Side-chain substitutions in a minibinder against a DUF3263 protein

The starting design was a helical minibinder of 94 residues, directed against a DUF3263 domain-containing protein from Mycobacteriales. It had no well-defined position on that target. All structures and binding effects described here were predicted by computation rather than measured.

Target sequence: MRDTVPNNLDQAILTFGQAWWRYGGGSDEDIYVEFGMSARSYFERLRALLDGQAGASLDEQTRGQMHAICLRRLH

Starting binder sequence: MEELDAAKARLEELFDSEDLDNIQAAIREFNRSGKKKSEEEIREQAARILEALGEPDDREKGEAVFRYVLIRHRRLRAGKGGKTMEERVAEAAQ

Predicted complex (target, then binder):
């Protein structure tokens, strides 16, 4: 059976984004604490997930809002 | 942030991206409760990570992973104040 779900880290990235999109996407410190990565790395990976199969399972409004946050945080 | 960046760079030298993703996921799960972990628990977690990656006897990789888990755990203790992610989100919503 083909595995179409993201890996455990990918799922955590999406879950964090769903929790924080209403509040700007999460602070740099919260992202470092949660994932051990820079905010830039986090939002690059989140954007990629939203554009791919993993993002297709999200409500369209939520996906769009999270994507917009990625663009703002990535300048 | 310099100590954390250096420890991460060391892992990037020793592990490919798939292994790095697995390491990050394991650390996140280990730190999920927010509870303080002993140095022994951190060493045991590093050993479990290496075993899962098929590297149980690689001392250089083991030391690099141990150091990174330790620094990440210390950062968690300094930054989270004992709160879960859900608690912090609930506070922001008020």
């Amino acid at each position: 059976m083909r595995d179409t779900v993201p890996n455990n880290l990918d799922q955590a990235i999406l879950t964090f984004g769903q929790a924080w999109w209403r509040y700007g996407g999460g602070s740099d410190e919260d992202i470092y604490v949660e994932f051990g990565m820079s905010a830039r790395s986090y939002f690059e990976r989140l954007r990629a997930l939203l554009d791919g199969q993993a993002g297709a399972s999200l409500d369209e409004q939520t996906r769009g809002q999270m994507h917009a946050i990625c663009l703002r945080r990535l300048h | 942030m310099e100590e954390l960046d250096a420890a991460k760079a060391r892992l990037e030298e020793l592990f490919d991206s798939e292994d790095l993703d697995n390491i990050q996921a394991a650390i996140r799960e280990f730190n999920r409760s927010g509870k303080k972990k002993s140095e022994e628990e951190i060493r045991e977690q590093a050993a479990r990570i290496l075993e899962a990656l098929g590297e149980p006897d690689d001392r250089e990789k083991g030391e690099a992973v141990f150091r990174y888990v330790l620094i990440r755990h210390r950062r968690l203790r300094a930054g989270k104040g004992g709160k879960t992610m859900e608690e912090r989100v609930a506070e922001a919503a008020q």

Each step altered the baseline, meaning the best design up to that point, and was judged against it.

In the first step, after the substitution G79->R in its fourth helix, the binder was predicted to hold the target more tightly than the starting design did. The complex now had a defined arrangement, in which R79 formed a salt bridge with target D30, made a hydrogen bond to S27 and lay against E29 and V33. Glycine has no side chain to offer this acidic patch, so the long, positively charged arginine probably supplied an anchor, and it may also have steadied the helix. This variant became the baseline.

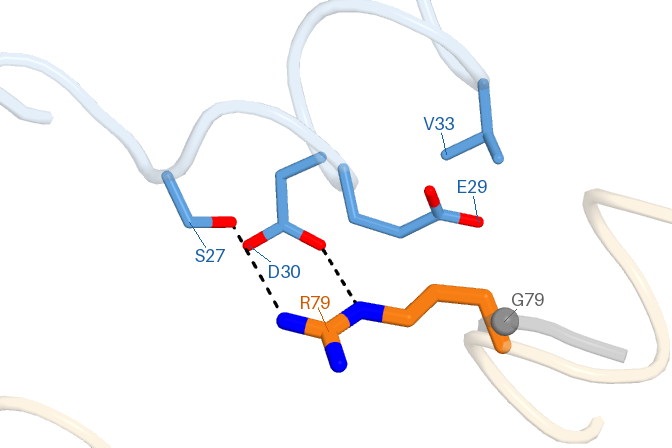
G79->R, with the old residue in gray, the new side chain in orange and target S27, E29, D30 and V33 in blue. Only one of the repeated predictions is pictured each time, with dashes for its possible hydrogen bonds; the discussion ignores those that don't recur across predictions.

When K8->H was applied to the binder's first helix, predicted binding went down. K8 had donated a hydrogen bond to the backbone of G36, in a loop of the target, and with histidine the binder could no longer be placed reliably. Shorter and mostly uncharged, histidine may have been unable to reach the same carbonyl oxygen. Lysine was retained.

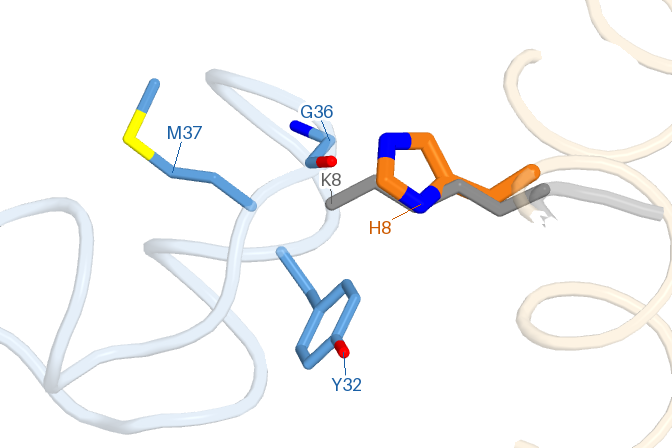
K8->H beside target Y32, G36 and M37.

The next substitution was M1->S, at the binder's amino terminus. Predicted affinity for the target improved. Neither methionine nor serine made a persistent contact with the target at this stage, so the contacts did not explain the gain. S1 was carried forward.

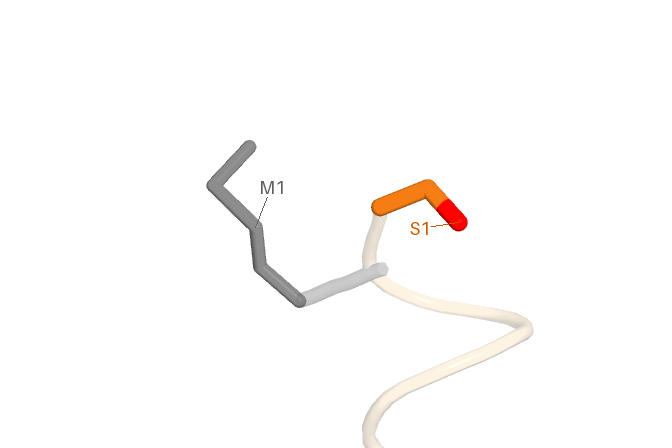
M1->S, with the old binder superimposed on the new pose and no target residue near enough to draw.

After R72->Y, in the fourth helix, the binder was predicted to hold the target far more loosely than the baseline did. R72 had formed hydrogen bonds to the backbone of target V33 and E34 and rested against G36, where a target helix gives way to a loop. The tyrosine variant had no dependable binding position. A helix end exposes carbonyl oxygens that suit arginine's positive charge and spread of donors, and a phenol ring probably could not serve them as well. The variant was set aside.

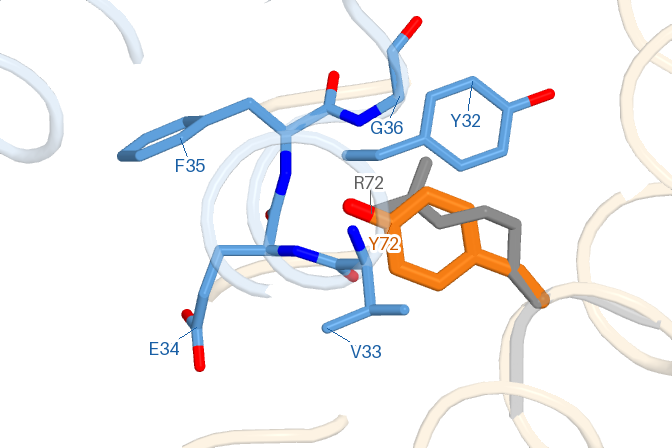
R72->Y, superimposed on the earlier design's pose, with target Y32 through G36.

With R72->Q applied to the binder, computed binding fell steeply. The defined arrangement, with R72 bonded to the target backbone, again gave way to an uncertain one. Glutamine can donate hydrogen bonds but is shorter than arginine and neutral, which suggested that polarity alone was insufficient. Arginine stayed.

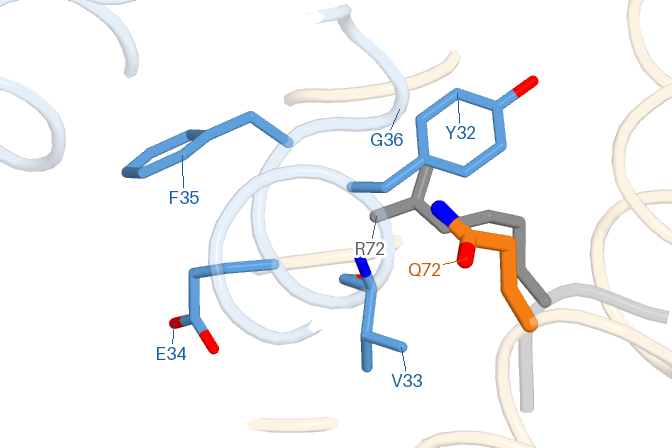
R72->Q beside target Y32 through G36.

The following step introduced L76->H, also in the binder's fourth helix, and predicted affinity improved. Leucine had only grazed target V33, whereas histidine settled against it. Elsewhere, binder R28 came into contact with target E34. A flat, polar ring may have been better suited than leucine to a valine surrounded by acidic residues. H76 joined the baseline.

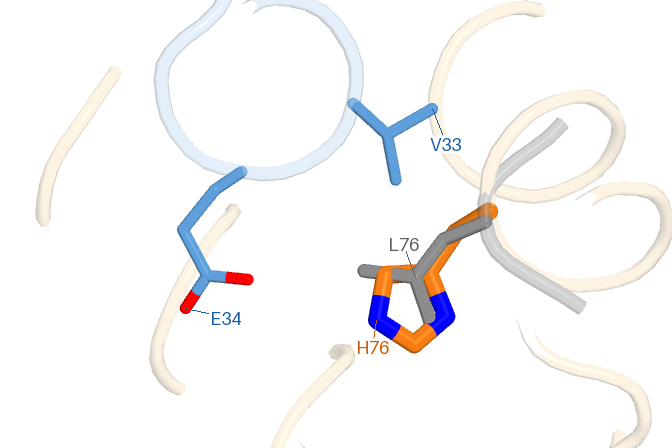
L76->H beside target V33 and E34.

After R72->S, the binder's modelled hold on the target was much looser than the baseline's. No reliable placement emerged for this variant. Serine's hydroxyl lies close to its own backbone and presumably could not span the distance that arginine had crossed to target V33 and E34. The substitution was not kept.

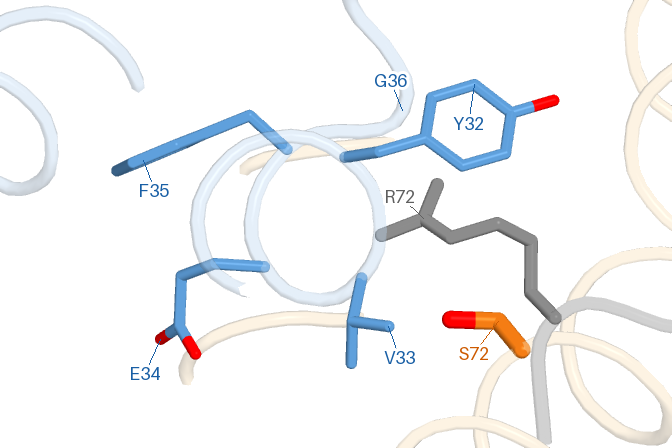
R72->S beside target Y32 through G36.

When the binder received R72->F, predicted binding dropped sharply. The phenyl ring lay against target Y32, V33 and G36, but arginine's hydrogen bonds to the backbone were gone. Binder Q24 gained a contact with target F35, while binder R88 lost one with target W20. Nonpolar packing was evidently possible here, but it appeared to be a poor exchange for the polar interactions. The baseline stood.

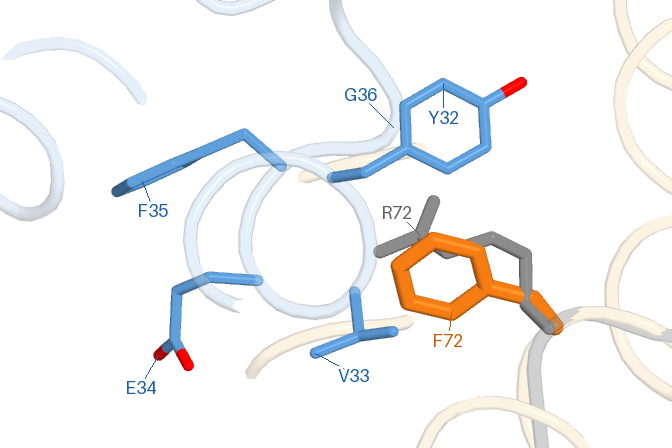
R72->F beside target Y32 through G36.

Next came R72->W in the binder. Computed affinity worsened greatly. Tryptophan made hydrogen bonds to the backbone of target Y32 and V33, instead of V33 and E34, and packed against E34, F35 and G36. Binder Y68 gained a hydrogen bond to the target's G36 backbone, but binder K8 lost its own, and binder A25 parted from target N8 and L9. Backbone hydrogen bonding as such was therefore not enough. Arginine's charge and flexibility probably mattered, and the bulky indole may have displaced other parts of the interface. R72 was retained.

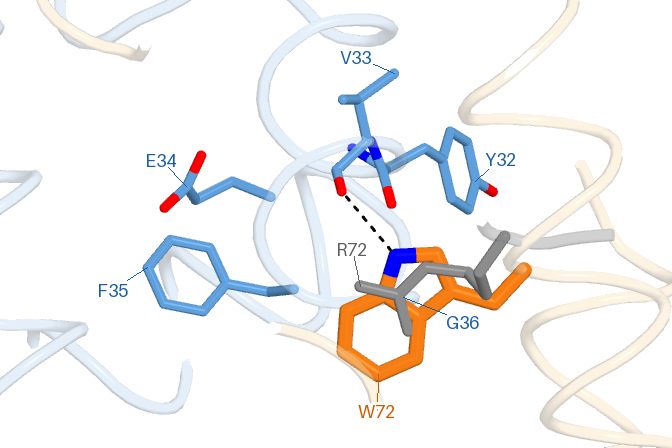
R72->W beside target Y32 through G36.

After A25->E, in the second helix, the binder was expected to hold the target about as tightly as the baseline did. Glutamate touched target N8 and L9 just as alanine had, and its charge found no partner. Farther away, binder R88 and V89 lost their packing against target W20 and A19, respectively, without evident net cost. Alanine remained.

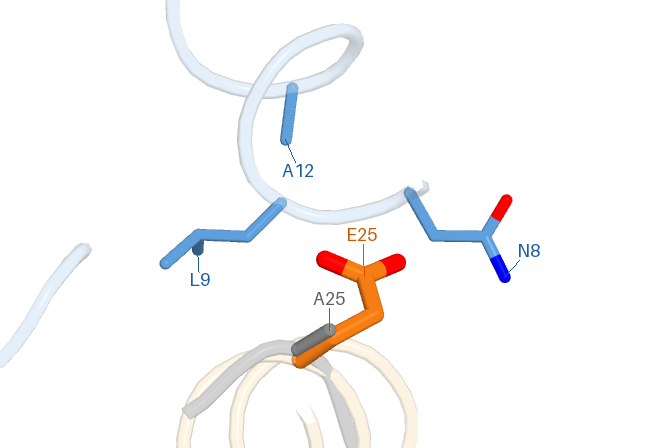
A25->E beside target N8, L9 and A12.

When A25->V was applied to the binder, predicted binding went down. Valine also rested against target N8 and L9, so the contacts did not account for the decline. Since the longer glutamate had been tolerated, size alone was an unlikely cause. Valine branches close to the backbone, which may have suited the helix or the local fit less well. It was not adopted.

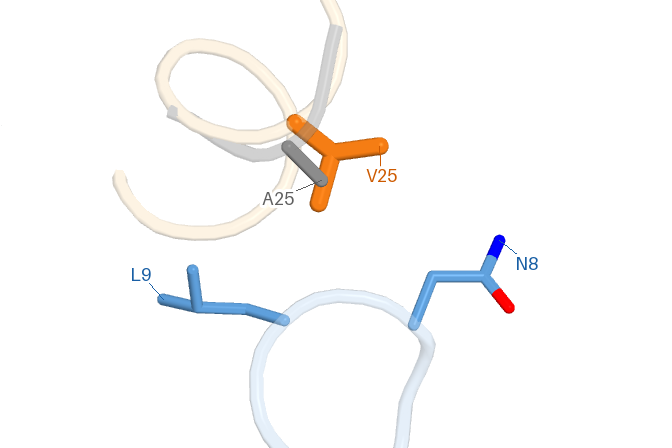
A25->V beside target N8 and L9.

The next step made the binder substitution R72->H, and predicted affinity was far worse. Where arginine had gripped the backbone of target V33 and E34, histidine left the binder's position unresolved. Like the other replacements at this site, it lacked the combination of reach and stable positive charge that the helix end seemed to need. The baseline was unchanged.

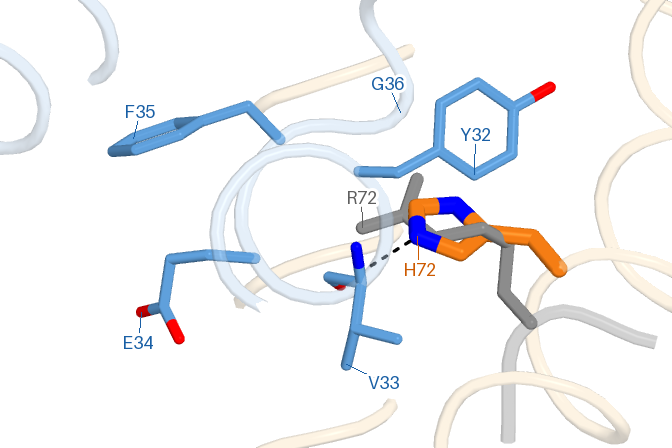
R72->H beside target Y32 through G36.

After K8->L, the binder was predicted to hold the target more loosely than the baseline did. Leucine merely brushed target G36 and could not replace lysine's hydrogen bond to its backbone, although binder R72 gained a contact with target F35. Together with the histidine result, this suggested that position 8 benefited from a long, charged donor. K8 stayed.

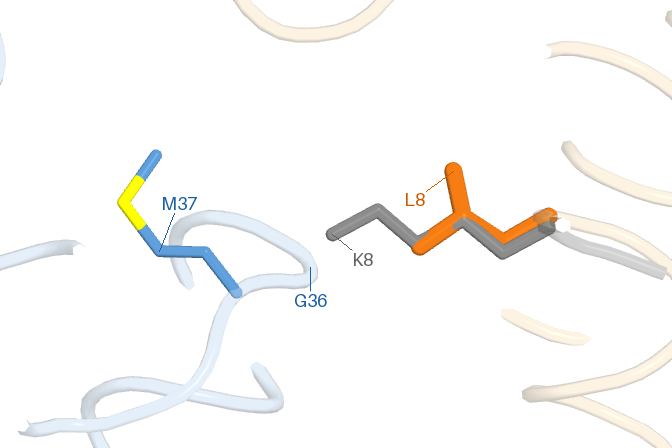
K8->L beside target G36 and M37.

With K80->Y applied to the binder's fourth helix, computed binding rose steeply. Lysine had lain against target V33 and formed a salt bridge with E34. Tyrosine kept the V33 contact and engaged target D30 through both packing and a hydrogen bond. Elsewhere, binder R72 and M85 gained packing against target F35 and W20, respectively, while binder R28 and A92 lost theirs against E34 and W20. A rigid ring with a polar tip probably matched the neighboring valine and aspartate well enough to outweigh the lost salt bridge. Y80 entered the baseline.

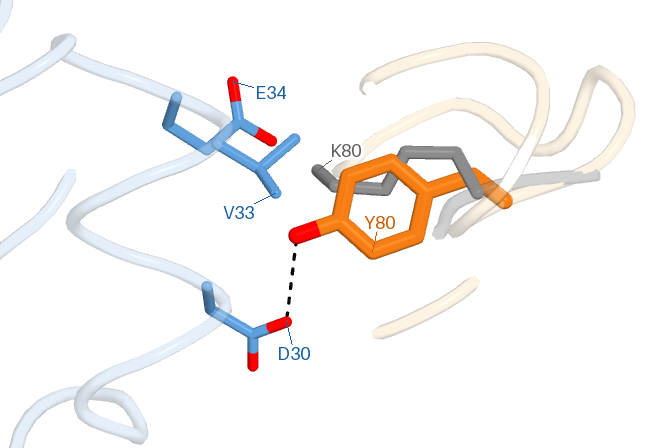
K80->Y beside target D30, V33 and E34.

The substitution R32->A followed, in the binder's second helix. Predicted affinity was maintained. Neither residue had a lasting contact with the target, which probably explained why the long side chain was dispensable. Binder R28 gained a contact with target F16, without clear benefit, and the baseline kept R32.

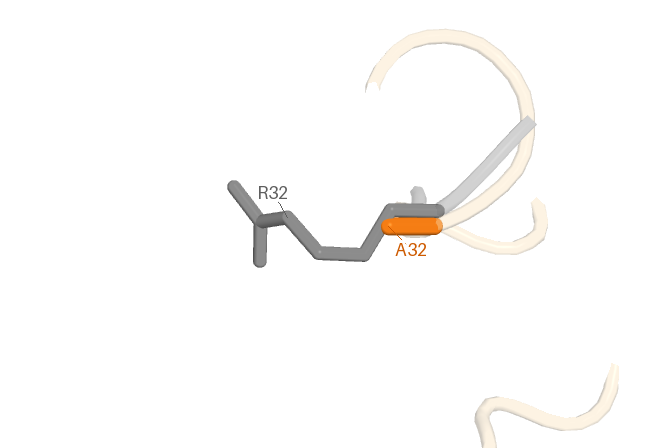
R32->A, with no target residue near enough to draw.

After R28->V and R75->L were made together, in the second and fourth helices, the binder was predicted to hold the target more tightly than the baseline did. R28 had formed a salt bridge with target E34 and packed against F35, and valine kept only the packing. R75 had paired with target E29 and lain against Y32, whereas leucine made only glancing contact with V33. Binder H76 gained a hydrogen bond to target E34, and binder Y80 lost its packing against target D30. Removing the arginines may have eased crowding among the binder's positive charges, but neither substitution was tested alone, so neither could be credited separately. Both were carried forward.

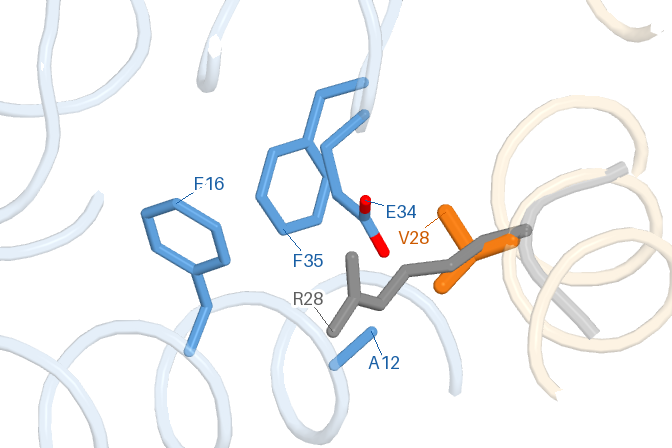
R28->V beside target A12, F16, E34 and F35.

When R88->F was applied to the binder's fifth helix, predicted binding went down. Arginine had both packed against target W20 and formed a salt bridge with E34, and phenylalanine preserved only the packing. Binder M85 also lost contact with W20, and binder V89 replaced A92 against target Y23. The site appeared to favor a side chain able to serve an aromatic and an acidic neighbor at once. R88 was retained.

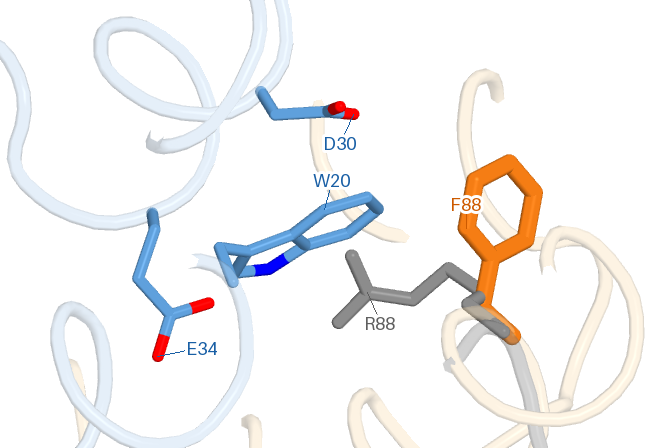
R88->F beside target W20, D30 and E34.

The next substitution in the binder was R79->K. Computed affinity stayed about the same. Arginine had formed salt bridges with target E29 and D30. Lysine kept the bridge to E29 and the packing against E29 and V33, but not the bridge to D30. A long, positive side chain thus seemed sufficient in this setting, and the baseline kept R79.

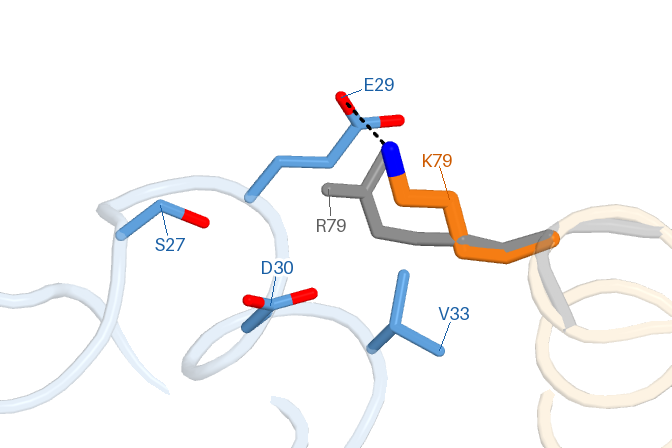
R79->K beside target S27, E29, D30 and V33.

The best design of the series carried M1->S, R28->V, R75->L, L76->H, G79->R and K80->Y. It had a well-defined modelled interface and was predicted to bind far better than the starting design.

Final binder sequence: SEELDAAKARLEELFDSEDLDNIQAAIVEFNRSGKKKSEEEIREQAARILEALGEPDDREKGEAVFRYVLIRHRLHRARYGGKTMEERVAEAAQ

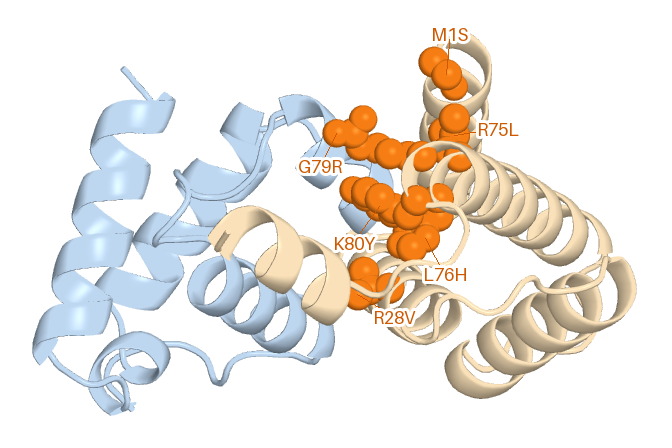
The whole final complex, with the target in pale blue, the binder in pale orange and side chains that differ from the start as orange spheres.

Taken together, the predictions favored a binder whose fourth helix engaged the target from E29 to G36. The clearest preference was for arginine at binder position 72, which in the final complex bonded to the backbone of target E34 and F35. Along the same helix, they favored a long, positive side chain at 79 for target E29, tyrosine at 80 for D30 and V33, and histidine at 76 for V33 and E34. On the flanks, they favored lysine at binder position 8 for the target's G36 backbone and arginine at 88 for W20 and E34. Binder M85 and V89 added nonpolar packing around target A19 and W20, and binder D21 paired with target R45, although these positions were never varied.

The predictions argued against aromatic or shorter polar replacements at binder position 72, histidine or leucine at 8, valine at 25, glycine at 79 and phenylalanine at 88. Nor did they reward every possible salt bridge, since neutral residues did better at 80 and, as a pair, at 28 and 75. They favored positive charge at selected sites on this acidic surface, with close packing and neutral hydrogen bonds between them.